# Fitting a nanobody to the helix and strands of Prp

How do you cover a greasy patch that is ringed by charges? The site considered here, on the ribosomal processing cysteine protease Prp, poses that problem. Leucine, isoleucine and valine side chains from a helix and neighboring strands lie among acidic and basic residues, which are costly to strip of water unless they find polar partners.

The target sequence: MIHIMIAVDTDGNLRSLKAEGHSMSAAKGSNIICAAVSAQLRSVVRVLQNGIGLKSLVSADRDGLLELSVETEDGENRWLTGVTDVLLAGLIEIERENPRECSIKLVKIE

The starting nanobody: QVQLVESGGGLVQPGRSLRLSCAASGYPIVPFSFAWYRQAPGKQRELVASITKGGGTNYADSVKGRFTISRDNGKNTVYLQMNSLKPEDTAVYYCNVIGYGYWGQGTQVTVSS

This is the structural model for those sequences.
């Protein structure tokens, strides 16, 4: 099972993400679900690393662990808001269609 | 996963008020936008009001000036204040997370003289 923890701030914008684990269906469909999650996360990471007015840190290892943190340099960032919306829409749909393969914990932080 | 539970419906006389609540559990509501819909018997479900995650609101013409949608992110709850109720407002009211297909089971509002 893939476990994704997402923290949003009080404005609903992404602050951190931790993704770990593997699809349980190594015999069937595992590559498809892992590929969908990986594509979404890699796209978000790439966009955030090039984002103006953002400070981001990304760590990935060979054990299937990805960690991401992001902060705005100056107040509100509507671009980060849009990236957050796309990230949540994509990952939540994957979880809804595949609840035994993907689990999302979404939390609010200050 | 998010679960939505509507409450606050009931039977009221015309001209009275009700406040509907949509309590969310599972996820914080902060990053999401919400809508209230209603469905009267034999009619299609219609949008009543919406509120974005940033607090922007929109209303159907039939309720504008009488209904107010609001959200309390700390209580994880969305509200619909319904003033000056009319018999035409009689319906089951549903809360929805816009774009995600999450719906509550609805709460009945009946306005009858």
């Amino acid at each position: 099972m893939i476990h994704i923890m997402i923290a949003v701030d009080t404005d609903g914008n992404l602050r951190s993400l931790k993704a770990e684990g593997h699809s349980m269906s190594a015999a069937k469909g595992s590559n498809i679900i892992c590929a969908a999650v990986s594509a979404q996360l890699r796209s978000v990471v790439r966009v955030l690393q090039n984002g103006i007015g953002l400070k981001s840190l990304v760590s990935a290892d060979r054990d299937g662990l990805l960690e991401l943190s992001v902060e705005t340099e100056d107040g509100e960032n509507r671009w980060l808001t849009g990236v957050t919306d796309v990230l949540l829409a994509g990952l939540i749909e994957i979880e809804r269609e595949n609840p035994r393969e993907c689990s999302i914990k979404l939390v609010k932080i200050e | 996963q998010v679960q939505l539970v509507e409450s606050g419906g009931g039977l009221v006389q015309p001209g009275r008020s009700l406040r509907l609540s949509c309590a969310a559990s599972g996820y914080p509501i902060v990053p999401f936008s919400f809508a209230w819909y209603r469905q009267a018997p034999g009619k299609q479900r219609e949008l009543v009001a919406s509120i974005t995650k940033g607090g922007g609101t929109n209303y159907a013409d039939s309720v504008k000036g009488r209904f107010t949608i609001s959200r309390d992110n700390g209580k994880n709850t969305v509200y619909l204040q319904m003033n000056s109720l009319k018999p035409e407002d009689t319906a089951v009211y549903y809360c929805n997370v816009i774009g995600y297909g999450y719906w509550g089971q609805g709460t009945q509002v009946t306005v009858s003289s």

All structures and binding effects here are computed rather than measured, and they may be mistaken. Numbering runs sequentially along each chain, without an antibody scheme.

At the start, the nanobody's CDR1 spans Prp's helix, strand and loop residues, while CDR2 and CDR3 meet the helix. Each design makes several replacements in the template, the best nanobody so far. Replacements are always in the nanobody, and target residues are marked as Prp's.

## The helix face

Q: What happens with K53→G and Y102→W?

A: The modelled interface deteriorates sharply, and no reliable pose emerges. In the template, K53 forms a salt bridge with Prp's D85, and Y102 rests on Prp's I92 and R96. Glycine gives up the charge pair and tryptophan needs more room, so either could be responsible.

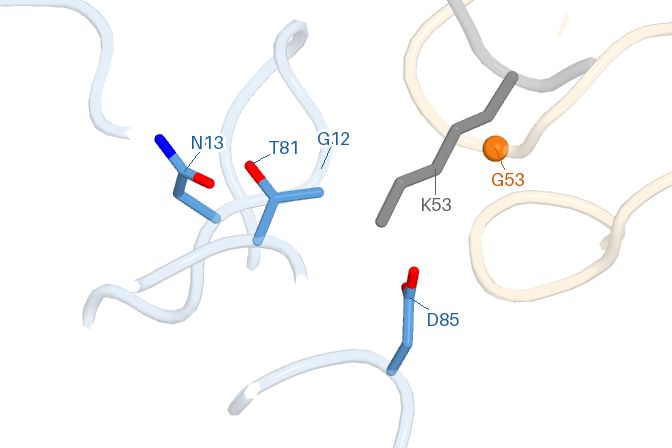
K53→G near Prp's T81 and D85, with the old side chain gray, the new one orange and target residues blue. Throughout, dashed lines are the polar contacts of just the one model drawn; the text follows the consensus of the predictions, so the two can differ.

Q: How do G26→D, V30→G and Y100→L fare together?

A: They are computed to be highly unfavorable, leaving the binding mode uncertain. G26 has no steady contact to lose, but V30 covers Prp's T10–G12 loop. Y100 lies on Prp's L88, A89 and I92 and hydrogen bonds to the backbone of that alanine. Shrinking both at once may remove too much support.

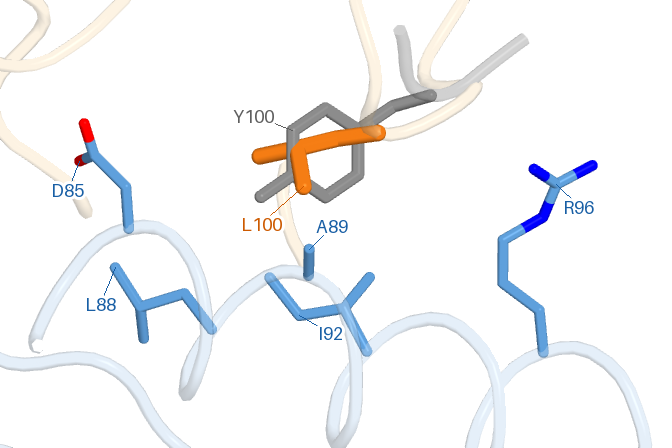
Y100→L beside Prp's L88, A89, I92 and R96.

Q: What about Y27→S, P31→I, K53→R and G101→N?

A: This design is far inferior by the score and cannot be placed with confidence. Arginine keeps the positive charge, and G101 only grazes Prp's R96. Serine, however, discards a ring that covers Prp's I92 and L106 and hydrogen bonds to its E95, a plausible cost alongside the loss of proline's rigidity.

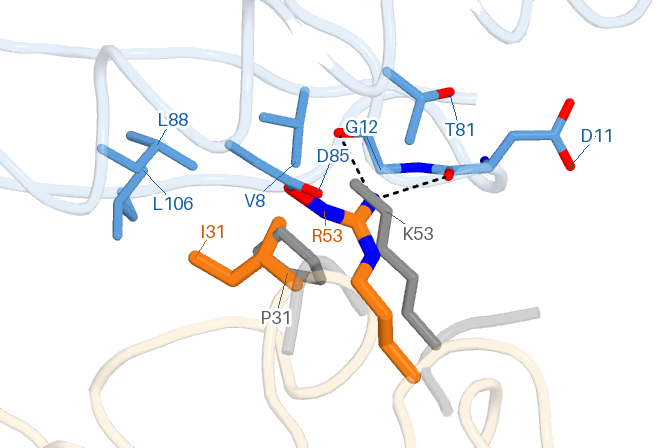
P31→I and K53→R near Prp's V8, G12, D85 and L88.

## CDR1 between helix and strand

Q: What do Y27→W and F32→G do?

A: The modelled interaction gets much weaker, with no dependable pose. Both template rings sit on Prp's I92 and L106, bridging helix and strand. Tryptophan still offers a ring, but glycine offers no side chain and may leave that hydrophobic surface partly bare.

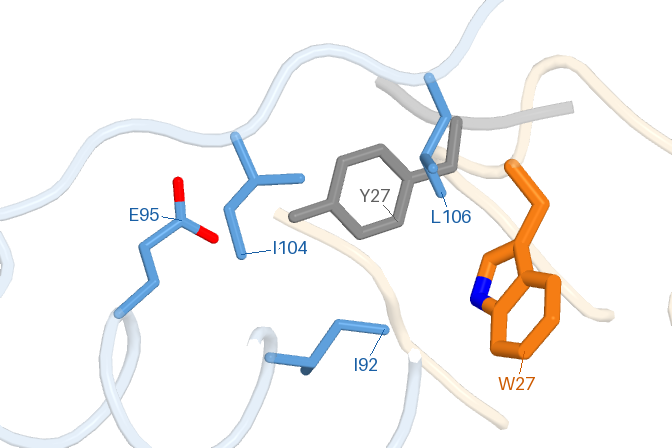
Y27→W among Prp's I92, E95, I104 and L106.

Q: How does the loop respond to P28→L, V30→T, P31→S and F32→Y?

A: The set is computed to be very unfavorable, and the pose becomes uncertain. P28 lies along Prp's L106–K108, and P31 touches its G12 and L88. Removing both prolines probably loosens CDR1, while three new hydroxyls arrive where the template uses nonpolar side chains.

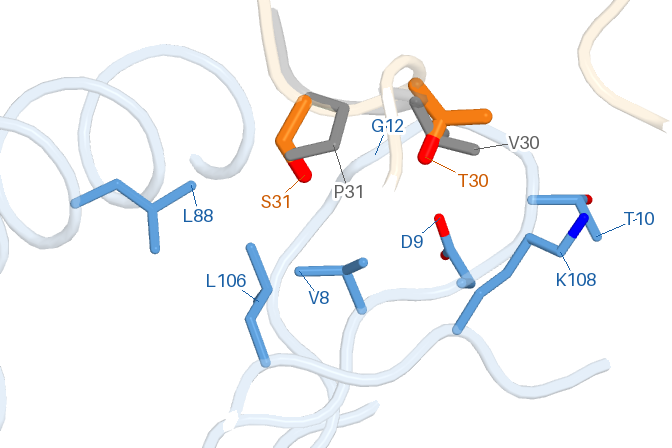
P31→S and V30→T near Prp's T10, G12 and L88, with the variant laid onto the template's pose.

Q: And V30→T, P31→L, Y100→F and G101→A?

A: The modelled interface deteriorates badly, with no convincing placement. The replacements look mild, but phenylalanine lacks the hydroxyl that can bond to the backbone of Prp's A89, and both proline and glycine influence loop shape. Their effects cannot be separated here.

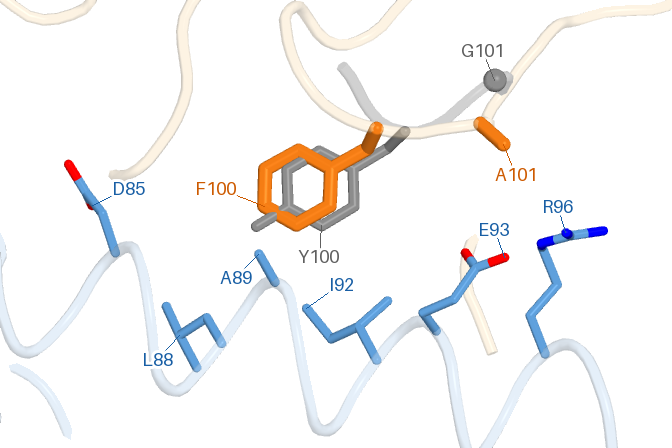
Y100→F and G101→A against Prp's A89, I92 and R96.

## The two ends of the helix-to-loop surface

Q: What follows from P31→L, Y100→G and Y102→L?

A: The result is far inferior by the score and lacks a trustworthy pose. CDR3 loses both rings that lie on Prp's I92, likely thinning its cover of the helix just as CDR1 loses a proline.

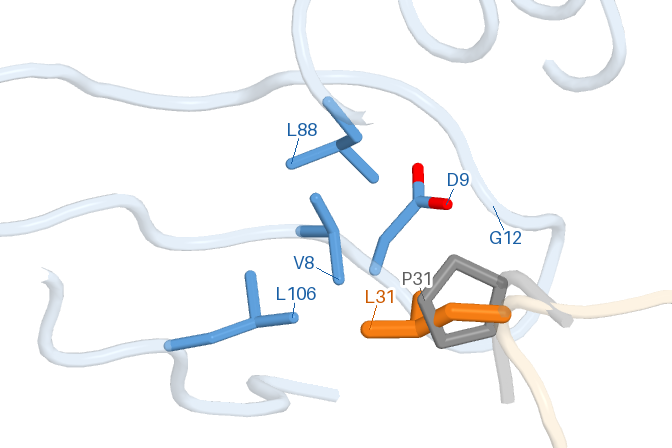
P31→L near Prp's V8, G12, L88 and L106.

Q: What comes of G26→D, Y27→W, V30→G and S33→N?

A: The modelled interface improves, and this becomes the template. W27 keeps the packing on Prp's I92 and L106 without the hydrogen bond to its E95. D26 brushes Prp's L106, G30 only skims the target loop, and N33 makes no steady contact. Elsewhere, P28 reaches Prp's V8, and the nanobody's N73 gains hydrogen bonds to Prp's T10 and K108, although Y102 eases off Prp's I92.

A larger ring and a smaller residue 30 may let CDR1 settle differently. Three of these replacements appear in earlier, inferior designs, so their company evidently matters.

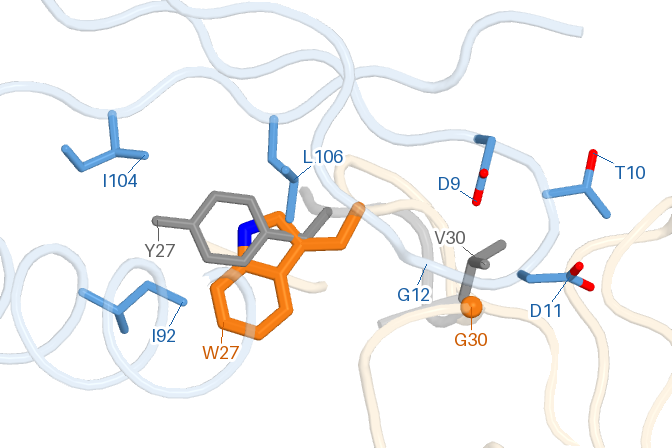
V30→G and Y27→W with Prp's T10, D11, G12, I92 and L106.

Q: What is the effect of G56→S, Y100→L and Y102→M?

A: The modelled interaction gets stronger, and all three carry forward. The pose shifts: L100 sits against Prp's D85, giving up tyrosine's hydrogen bonds to Prp's A89 and R96, while M102 packs on Prp's I92, which Y102 only grazes. S56 has no steady contact.

The nanobody's Q1 now packs on Prp's E95, and V2 gains a backbone hydrogen bond to that glutamate and contact with Prp's I104. The CDR1 prolines lose touch with Prp's V8. Slimmer CDR3 side chains may allow this reseating, which would explain why Y100→L can work in this setting.

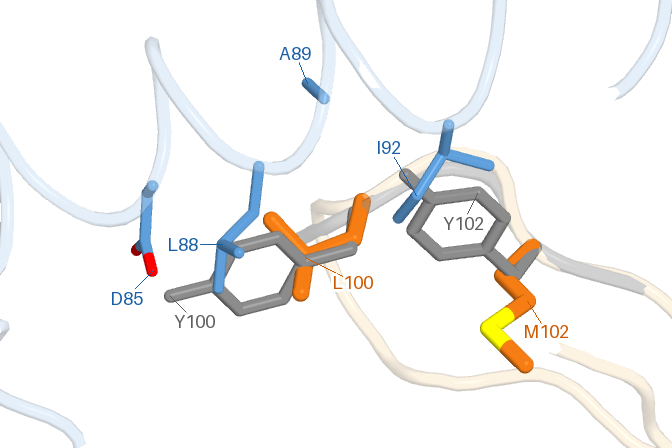
Y100→L and Y102→M by Prp's D85, L88 and I92, with the old binder laid onto the new pose.

## The hydrophobic patch and its rim

Q: How do D26→E and F32→R fare?

A: They are computed to be strongly unfavorable, and no clear pose remains. D26 now lies against Prp's K105 and pairs backbone to backbone with its L106, a bond glutamate could in principle keep. The likelier problem is arginine, which brings a charge to where F32 meets Prp's V8, L88 and L106.

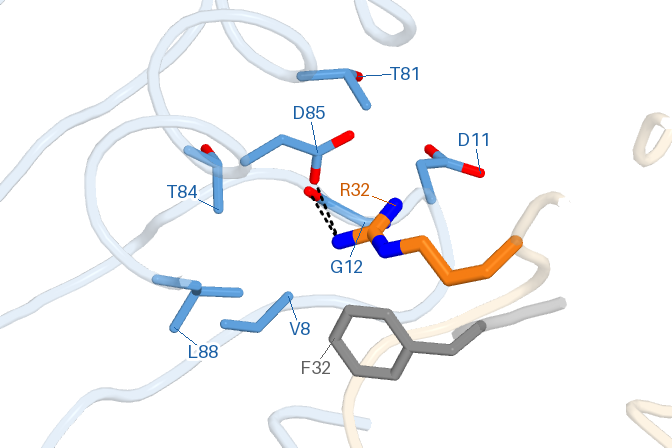
F32→R near Prp's V8, D85 and L88.

Q: What happens with W27→Y and N33→D?

A: The modelled interface deteriorates severely, leaving the pose in doubt. W27 spans Prp's L88, I92 and L106, and tyrosine may be too small for this shifted arrangement. N33 has no steady contact, but a new negative charge near an acid-rich site could also matter.

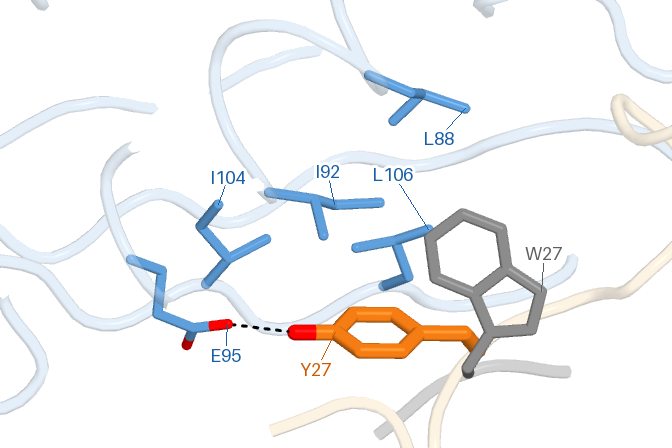
W27→Y facing Prp's L88, I92 and L106.

Q: What about D26→V, P31→H and F32→I?

A: By the score this design is far inferior, and its placement is unreliable. Valine removes the acid beside Prp's K105, histidine adds bulk where P31 meets Prp's T10 and K108, and isoleucine swaps a flat ring for a shorter branch. Greasiness alone may not be enough at position 32.

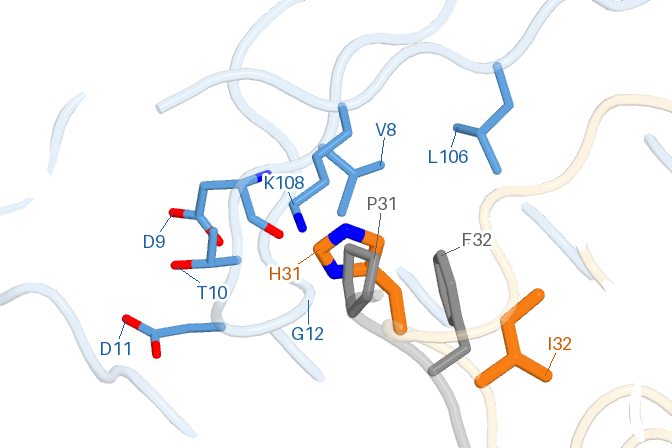
P31→H and F32→I near Prp's V8, T10, L106 and K108.

Q: What do D26→E, P31→D, K53→G and M102→K do?

A: The modelled interaction becomes much weaker, with no settled pose. In this template K53 hydrogen bonds to the backbone of Prp's D11, which a glycine cannot reach with any side chain. Aspartate adds charge near that acidic loop, and lysine brings charge to Prp's nonpolar I92. Any of these could contribute.

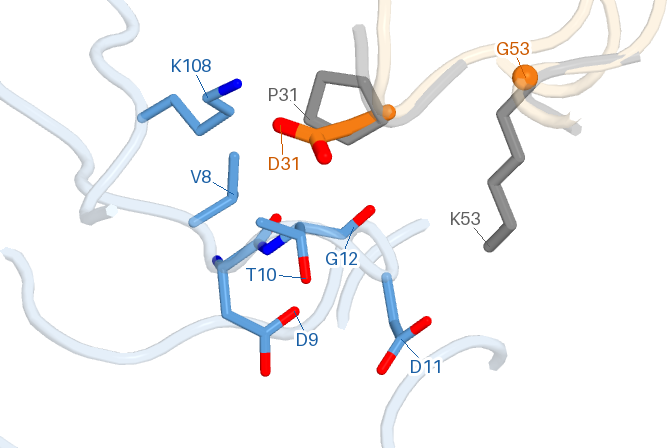
P31→D and K53→G near Prp's D9, T10 and D11, with the variant laid onto the template's pose.

## Along the strand edge

Q: How does the nanobody take D26→V, W27→D and P28→L?

A: The trio is computed to be highly unfavorable and yields no credible pose. It rewrites the whole stretch that follows Prp's K105–K108. The chief suspect is aspartate, a small charged group replacing the broad ring over Prp's L88, I92 and L106.

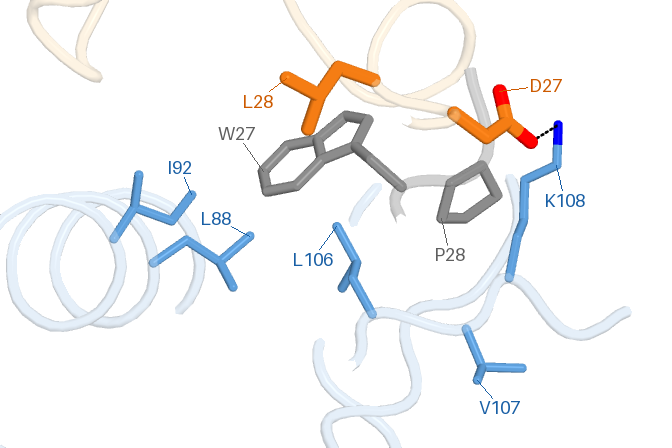
W27→D and P28→L along Prp's L88, I92, L106 and V107.

Q: What results from P28→V and K53→S?

A: The design is far inferior by the score, although it keeps a pose. V28 retains proline's contacts with Prp's L106–K108 and adds a backbone hydrogen bond to Prp's L106. S53 loses the bond to Prp's D11. That loss may matter, but with new packing appearing at the nanobody's V2, P31 and L100, the contacts do not explain so large a drop.

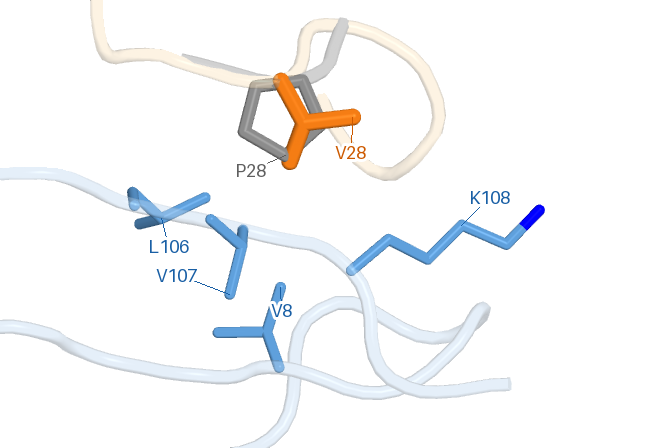
P28→V beside Prp's V8, L106, V107 and K108.

Q: And P28→I with M102→F?

A: The modelled interface improves, making this the new template. I28 holds Prp's L106–K108 and also reaches its V8, which V28 does not. F102 takes over the packing on Prp's I92. P31 gains contact with Prp's G12 and L100 with its L88, while W27, P31 and F32 each lose one contact.

Both new side chains plausibly cover nonpolar surface more fully, and K53 is still present. Neither replacement can take the credit alone.

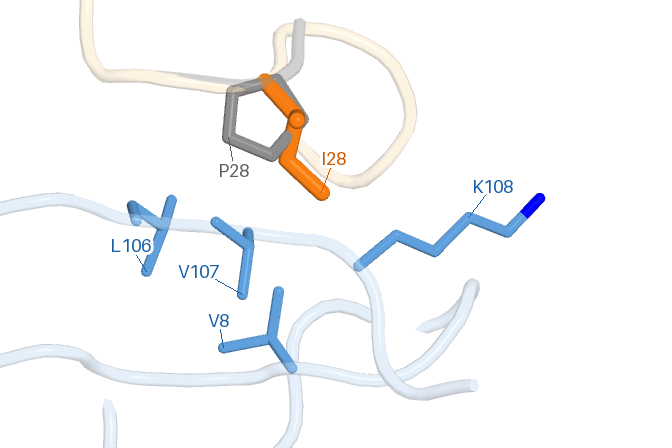
P28→I against Prp's V8, L106, V107 and K108.

Q: What is the effect of D26→T, I28→E and F32→G?

A: The modelled interaction gets far weaker, and the pose is no longer reliable. Glutamate puts a charge where I28 meets Prp's V8, L106 and V107, glycine removes the ring on Prp's L88 and L106, and threonine drops the acid beside its K105. Lost hydrophobic cover is a likely cause.

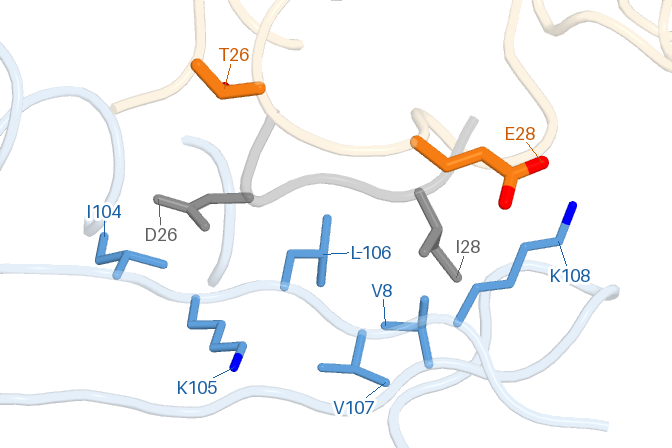
I28→E and D26→T along Prp's V8 and K105–K108.

## What Prp wants from a binder

The best design overall comes from P28→I with M102→F. It is far superior to the start by the score and has a confidently predicted interface. Relative to the start, it carries G26→D, Y27→W, P28→I, V30→G, S33→N, G56→S, Y100→L and Y102→F.

Its sequence: QVQLVESGGGLVQPGRSLRLSCAASDWIIGPFNFAWYRQAPGKQRELVASITKGGSTNYADSVKGRFTISRDNGKNTVYLQMNSLKPEDTAVYYCNVIGLGFWGQGTQVTVSS

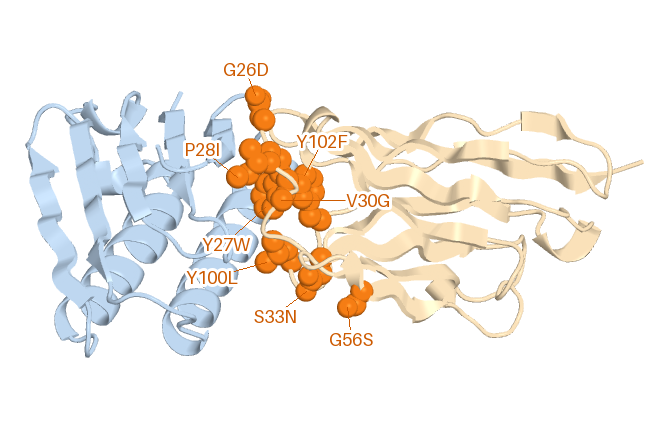
The final complex, with Prp pale blue, the nanobody pale orange and side chains that differ from the start as orange spheres.

The predictions favor continuous hydrophobic cover over Prp's V8, L88, I92 and L106. In CDR1, that means a broad aromatic at 27, a branched nonpolar side chain long enough to reach Prp's V8 at 28, and phenylalanine at 32. In CDR3, leucine at 100 and phenylalanine at 102 cover the helix.

Around this core, they favor aspartate at 26 beside Prp's K105, glycine at 30, proline at 31 against the target loop, and lysine at 53 reaching the backbone of Prp's D11. The backbones of the nanobody's V2, D26 and G101 supply hydrogen bonds to Prp's E95, L106 and R96, respectively.

They disfavor designs that put charges at 27, 28, 32 or 102, strip the rings from 27 or 32, or replace P31 or K53. No replacement is tested alone, so these preferences are best read as belonging to combinations.